The target was a right-handed beta helix domain-containing protein from Bradyrhizobium.

Target sequence: MTITRPGAVIENVIINGTLSVKAANVTIKNCIIQNFGWWGIEGEGAANLRIENCDIIGPGAKAASNSAILGSGTFVGNDIRGVTIGIQTTDGASTIRDNYIHDLASGVADPHYDGITVLGRQNQVVIEHNTISVPNDHGTAAVFIKNDFGPIDDVVVRNNLMYGDPSYAMYVAAITPNGTITNVVIENNYIERGAYGYIAVENSKPIIRNNVEWNNHVDPIPYPR

Starting nanobody, numbered sequentially along its chain: QVQLVESGGGLVQPGGRLRLSCAASGFDFGGYIMQWYRQSPGTERELVAAISFGGHLKDYGDSVKGRFTISRDNAKTTVYLEMNSLKPEDTATYYCSASFGFDEYWGRGTQVTVSS

The two are predicted to dock like this:
Amino acid sequence: MTITRPGAVIENVIINGTLSVKAANVTIKNCIIQNFGWWGIEGEGAANLRIENCDIIGPGAKAASNSAILGSGTFVGNDIRGVTIGIQTTDGASTIRDNYIHDLASGVADPHYDGITVLGRQNQVVIEHNTISVPNDHGTAAVFIKNDFGPIDDVVVRNNLMYGDPSYAMYVAAITPNGTITNVVIENNYIERGAYGYIAVENSKPIIRNNVEWNNHVDPIPYPR
Amino acid sequence: QVQLVESGGGLVQPGGRLRLSCAASGFDFGGYIMQWYRQSPGTERELVAAISFGGHLKDYGDSVKGRFTISRDNAKTTVYLEMNSLKPEDTATYYCSASFGFDEYWGRGTQVTVSS
């Protein structure tokens, strides 16, 4: 299904296959998106995209390095599962709030398990109040920040619950020639230690403060979903 | 097995044009940023062009902007570099690259030589 009308509102429907957004100011809310290949909602380059209170259900062990959401915009209150990457962002600003990202795909031939990715050419990214679980089956991170497609500036990661057993709960890695990572703040999160640590930092200087260790067997879930 | 195979290089006169292709196999192509790099002997490898997963976002090195165009065909798992108004300074080995996360795949390169 492809949306080409600016300002379109897609609500209260079940969509089988990729939902492609090729217009500005599109809102997708209270939908179920399922039975898709590489992307659940593909909105790369769509200005002011809003995705609210959707269930996005990936194909599971189907081959593809996939995301439930590809693009930039406002992504609020979504329940995302069965994908290798929950929310995959490049370019521009995003607000990613109140999402539940869980039960990521397993046994995929190309196993990049990430909750939320910030992959470059971006500024004004807010990742707050999300619950993100990354399993220990080749998981990479709950929040993965890397300059793959360009520079990254002004990122706030706050008040999230990040748990499971990835390599690290977060990465902030400027390890490509494609620009710098600057003005990243990681604060007030509940974080379970990954296999190698909490936050991996390379060629960047994030402000890391007031984060709390979370133990998923004994600690209460700090946020309602 | 992951493979990236570049083709379309060769010898061309200044002001000429070439189209490079990079055929990809062995990985989920649509989930990767695709890039072209180039390197001349004695220099560092430099980014020429990059294209996002869906092909909507493109970026270019300053020295090629306006002359080169990157594109991808996800159905054919192929990325292209259209090179116009070629200059002697464009002489290099051109490499196709696929990246996402910590996965980074490289082709063996194709030679482009621009000389009178």

All structures and binding effects here were computed, and would need confirming by experiment.

## Mutant 1: G31D/L57G

The binder first received G31D/L57G, and predicted binding fell sharply. In CDR2, L57 had rested against the target's T90, D91 and F149, while G31 in CDR1 only grazed target S65. Glycine removed a hydrophobic side chain and aspartate added a charge. Either could have hurt, but the mutant had no reliable pose to inspect. The starting sequence remained the working design.

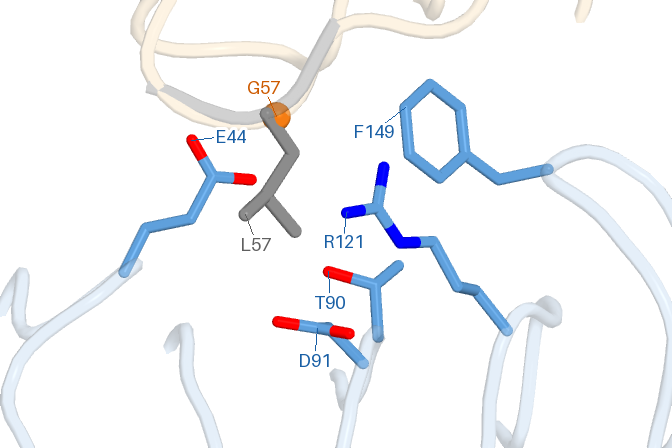
L57G laid onto the earlier pose near target T90, D91 and F149, with the old side chain gray, the new one orange and target residues blue. Throughout, dashed lines are the polar contacts of just the one model drawn; the text counts only contacts that most of the models share.

## Mutant 2: F53L/F100W

The F53L/F100W mutant gained predicted affinity. In CDR2, F53 had touched the target's L70, Q88, T90 and L119; the smaller leucine kept L70 and made a backbone hydrogen bond to target E44. In CDR3, tryptophan kept the target's I85 and H112, traded L119 for S65, and added a backbone bond to H112. Either edit could have supplied the gain, and both went forward.

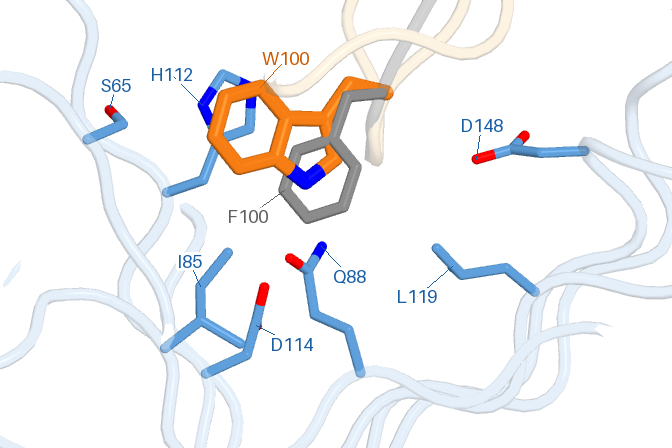
F100W among target S65, I85, H112 and L119.

## Mutant 3: S52D

Next came S52D, predicted to bind far less tightly than the working design. The binder's serine had hydrogen-bonded to target E44 and sat against target F149. Aspartate would put a negative charge beside that glutamate, so repulsion seemed a likely cause. No dependable pose emerged, and the serine stayed.

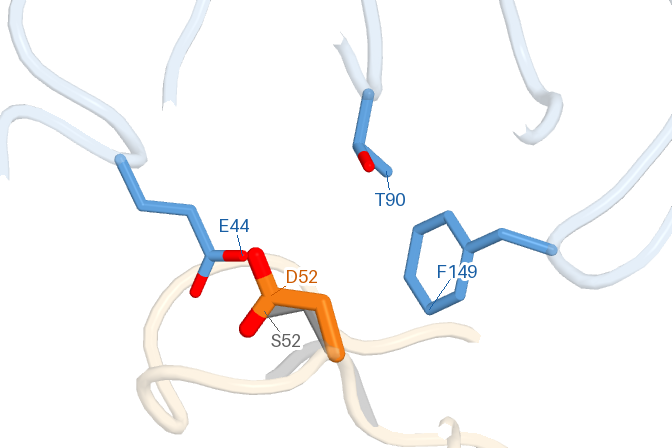
S52D laid onto the earlier pose, beside target E44, T90 and F149.

## Mutant 4: G30S/G54F

G30S/G54F was expected to leave the binder holding on much more weakly. Its G30 had only brushed the target's W38 and W39, whereas its G54 backbone had bonded to target E44. A phenyl ring may have crowded that part of CDR2, though this paired mutant could not be placed with confidence. Both edits were dropped.

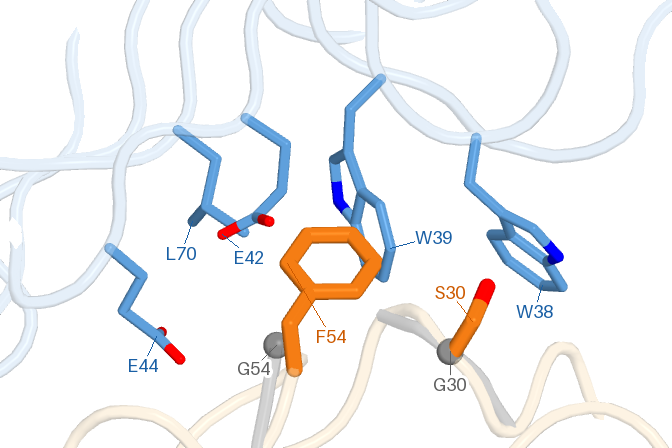
G30S/G54F laid onto the earlier pose, near target W38, W39, E42 and E44.

## Mutant 5: D28E/S52T/L57F/D59Y

With D28E/S52T/L57F/D59Y, the computed outcome was a decline. Threonine preserved serine's contacts, and F57 kept leucine's while adding target G45. But the longer E28 in CDR1 lost aspartate's hydrogen bonds to target S65. Binder Y59 hardly reached the target, and neighbouring K58 lost its backbone bond to target R121. Those polar losses may have outweighed the extra packing, and nothing was kept.

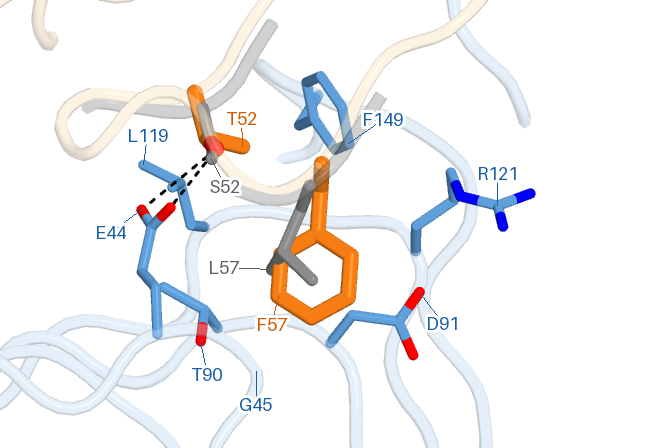
S52T/L57F with target E44, G45, T90, D91 and F149.

## Mutant 6: Y32A/S52K

The Y32A/S52K mutant lost a great deal of predicted affinity. Alanine removed the CDR1 tyrosine's hydrogen bond to target D110. Lysine might seem a good partner for target E44, but it was possibly too long for the space serine had occupied. With no trustworthy pose, the cause stayed open, and the pair was discarded.

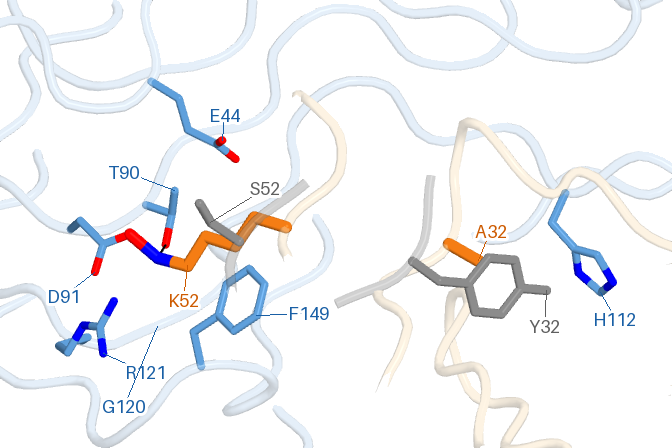
Y32A/S52K with target E44, H112 and F149.

## Mutant 7: D28K/S52G/S99F/G101L

D28K/S52G/S99F/G101L was modelled as binding far more weakly than the working design. Each replaced residue had hydrogen-bonded to the target: D28 to its S65 and D110, S52 to its E44, S99 to its D148, and the G101 backbone to its K146. Charge or size changed in every CDR, and no convincing pose remained to separate the effects. The working design stood.

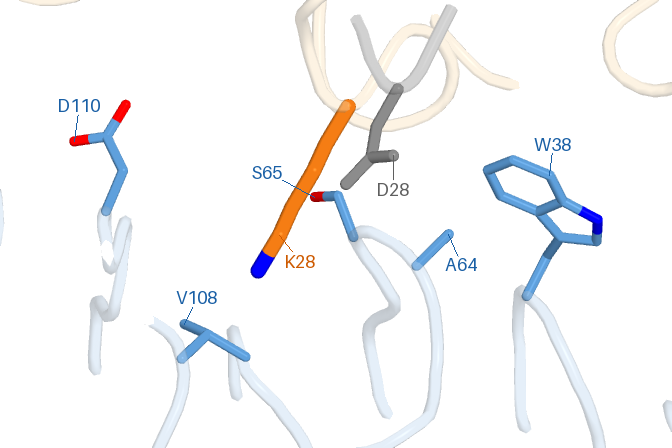
D28K near target W38, S65 and D110.

## Mutant 8: L53W/W100S

By prediction, L53W/W100S left the binder gripping less tightly. W53 reached the target's L70, Q88 and T90, much as phenylalanine had, but lacked the backbone bond to target E44. S100 gave up the target's S65, I85 and H112, probably because it was too short. Binder D28 also lost contact with target D110. Neither edit was retained.

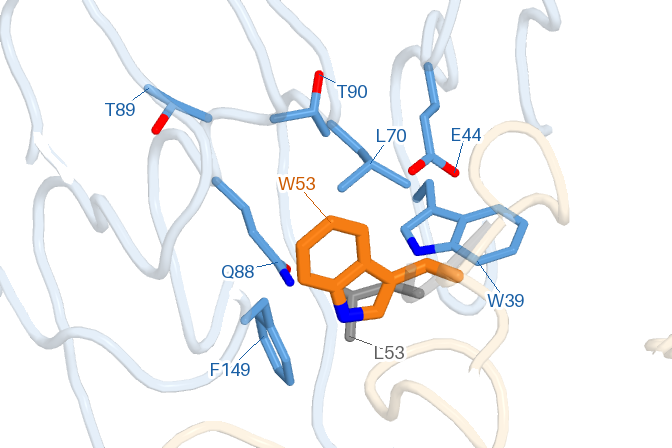
L53W with target E44, L70, Q88 and T90.

## Mutant 9: I33V

The next edit was I33V in CDR1, and the outcome was a large improvement in predicted binding. Valine, one carbon smaller, lay against the target's D148 and F149 just as isoleucine had. Elsewhere, binder L53 gained target L119 and binder D59 gained target R121, while some other contacts disappeared. Perhaps the loops settled more comfortably, but the contacts did not explain so large a gain. V33 joined the working design.

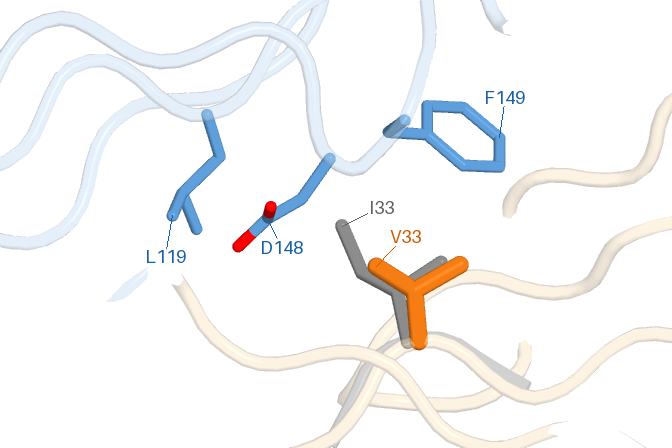
I33V beside target L119, D148 and F149.

## Mutant 10: W100Y

The W100Y mutant suffered a steep loss of computed affinity. Yet tyrosine still met the target's I85 and H112, added its L119, and hydrogen-bonded to its D114. Binder Y32 stopped leaning on target D110, but the contacts offered no clear explanation. An added hydrogen bond was no guarantee of a better design, and tryptophan stayed.

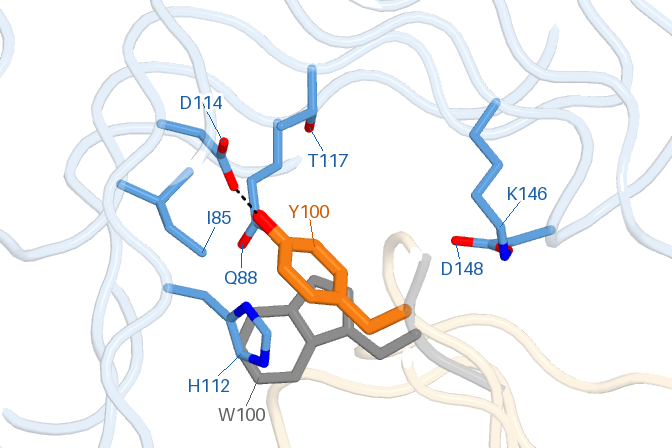
W100Y among target I85, H112 and D114.

## Mutant 11: H56K/F102L

H56K/F102L was predicted to bind about as tightly as the working design. In CDR2, lysine kept histidine's contacts with target E44 and added a salt bridge to target E42. In CDR3, leucine held the target's F144 and Y171 but no longer reached I175. The effects may have cancelled, or each may have been small. Neither edit went forward.

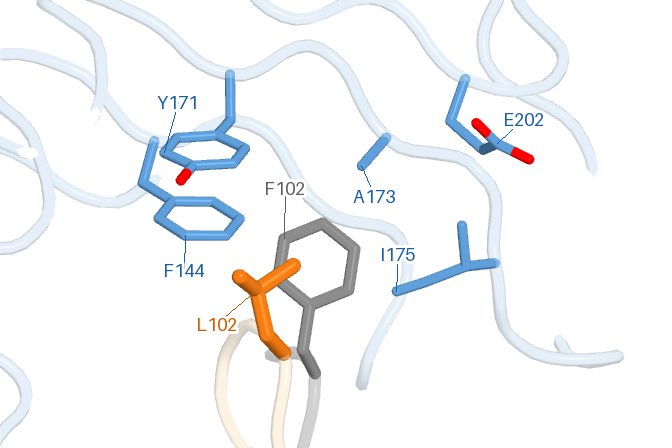
F102L with target F144, Y171 and I175.

## Mutant 12: K58T/S99R

K58T/S99R was expected to leave the binder more tightly bound. Its position 58 bonded to target R121 through the backbone, which threonine preserved. In CDR3, serine had only skimmed target D148, whereas arginine lay against both that residue and target T176. A long, positive side chain plausibly suited this acidic spot, although no salt bridge appeared and the edit was not tested alone. Both edits were adopted.

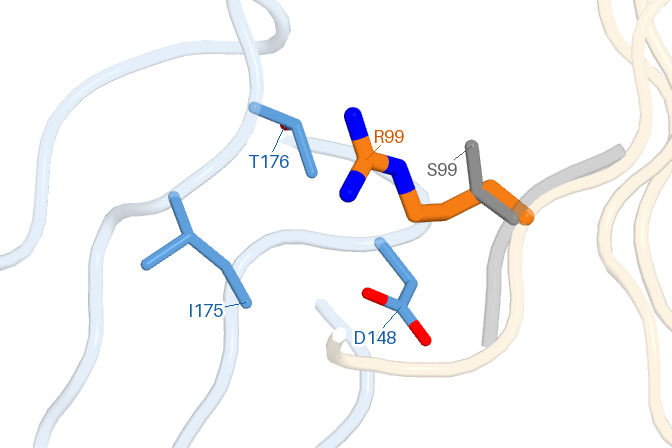
S99R beside target D148, I175 and T176.

## Mutant 13: G30P/G31M/H56S/W100Q

The binder then received G30P/G31M/H56S/W100Q, and predicted binding improved. The CDR1 glycines had scarcely met the target. Now proline and methionine both rested on the target's W38 and W39, whose broad rings suit nonpolar partners, and methionine also reached its S65 and N66.

Binder S56 added a hydrogen bond to the backbone of target E44. Binder Q100 gave up the target's S65 and I85 but hydrogen-bonded to its H112. The credit belonged to the set, which entered the working design whole.

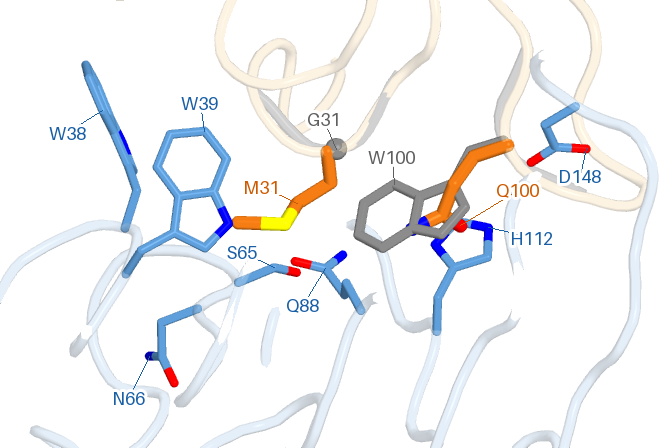
G31M/W100Q with target W38, W39, S65, N66 and H112.

## Mutant 14: M31G/S56K/R99S/Q100K

The M31G/S56K/R99S/Q100K mutant lost modelled affinity. Glycine surrendered methionine's packing around target W38 and W39, serine only grazed target D148 and T176, and K100 lacked glutamine's hydrogen bond to target H112. Binder K56 formed a salt bridge with target E42 and bonded to the backbone of target V21, but apparently could not compensate. The set was rejected.

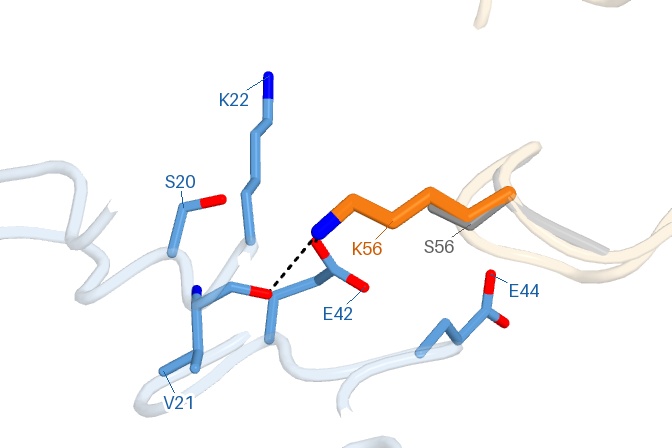
S56K near target V21, K22, E42 and E44.

## Mutant 15: G54S/R99M

G54S/R99M came out roughly level with the working design in predicted binding. Serine hydrogen-bonded to the target's E42 and E44, but binder residues 53, 55 and 56 lost their backbone bonds to E44. Methionine kept target T176 and exchanged target D148 for P177. Both edits looked like trades, and neither was taken up.

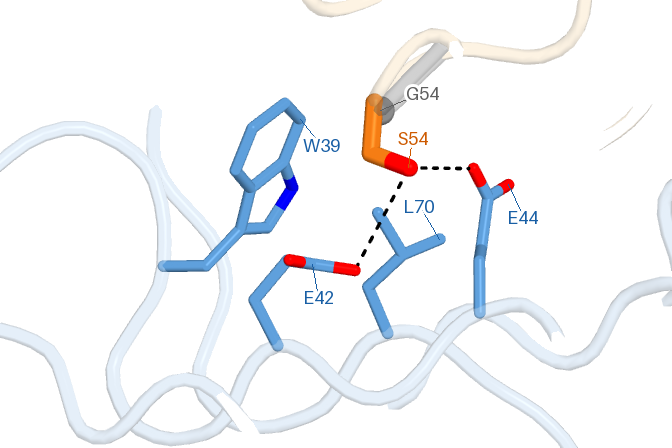
G54S beside target E42 and E44.

## Mutant 16: Q35N/S56Y

By computation, Q35N/S56Y left the binder holding about as tightly as before. The shorter asparagine in CDR1 lost glutamine's hydrogen bond to target N178. Tyrosine gave up serine's bond to the backbone of target E44 but spread onto target K22 and G45, perhaps offsetting the losses. The working design was unchanged.

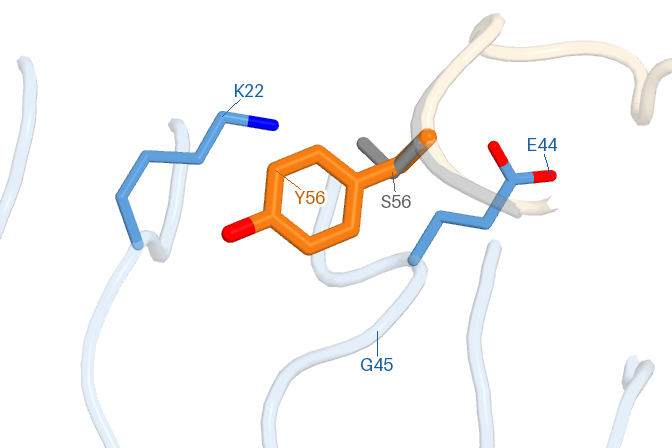
S56Y with target K22, E44 and G45.

## The final design

The best design overall was mutant 13, carrying G30P/G31M/I33V/F53L/H56S/K58T/S99R/F100Q relative to the start. It was predicted to bind far better than the starting nanobody, with a confidently modelled interface.

Final sequence: QVQLVESGGGLVQPGGRLRLSCAASGFDFPMYVMQWYRQSPGTERELVAAISLGGSLTDYGDSVKGRFTISRDNAKTTVYLEMNSLKPEDTATYYCSARQGFDEYWGRGTQVTVSS

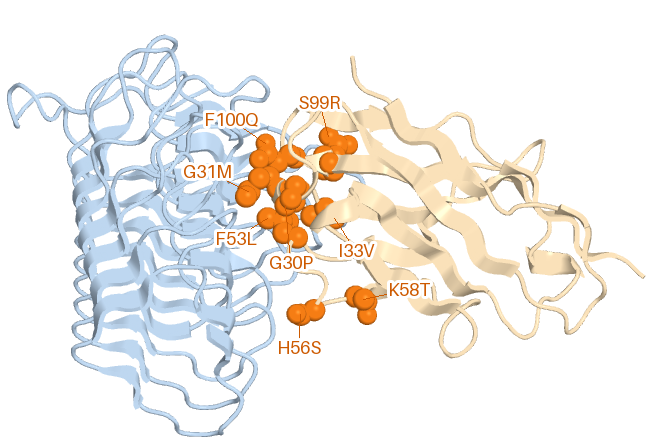
The whole final complex, with the target pale blue, the binder pale orange and side chains that differ from the start as orange spheres.

So what did this target want from a binder? In CDR1, the predictions favored nonpolar P30 and M31 against target W38 and W39, with D28 and Y32 hydrogen-bonding around target S65 and D110. The clearest single lesson was valine over isoleucine at binder position 33, beside target D148 and F149.

In CDR2, they favored small residues at 52 and 54 to 56, gathering hydrogen bonds around target E44, with leucines at 53 and 57 against target L70 and F149 respectively. Binder position 56 also tolerated larger side chains. In CDR3, they favored a long side chain at 99 reaching target T176, glutamine or tryptophan at 100 against target H112, and a hydrophobic residue at 102 on target F144 and Y171.

The binder edits most clearly disfavored were S52D and W100Y, each tested alone. Other replacements at 52, a bulky ring at 54, glycine at 57 and the loss of D28 appeared only in combinations predicted to bind worse, so the case for avoiding them was more tentative.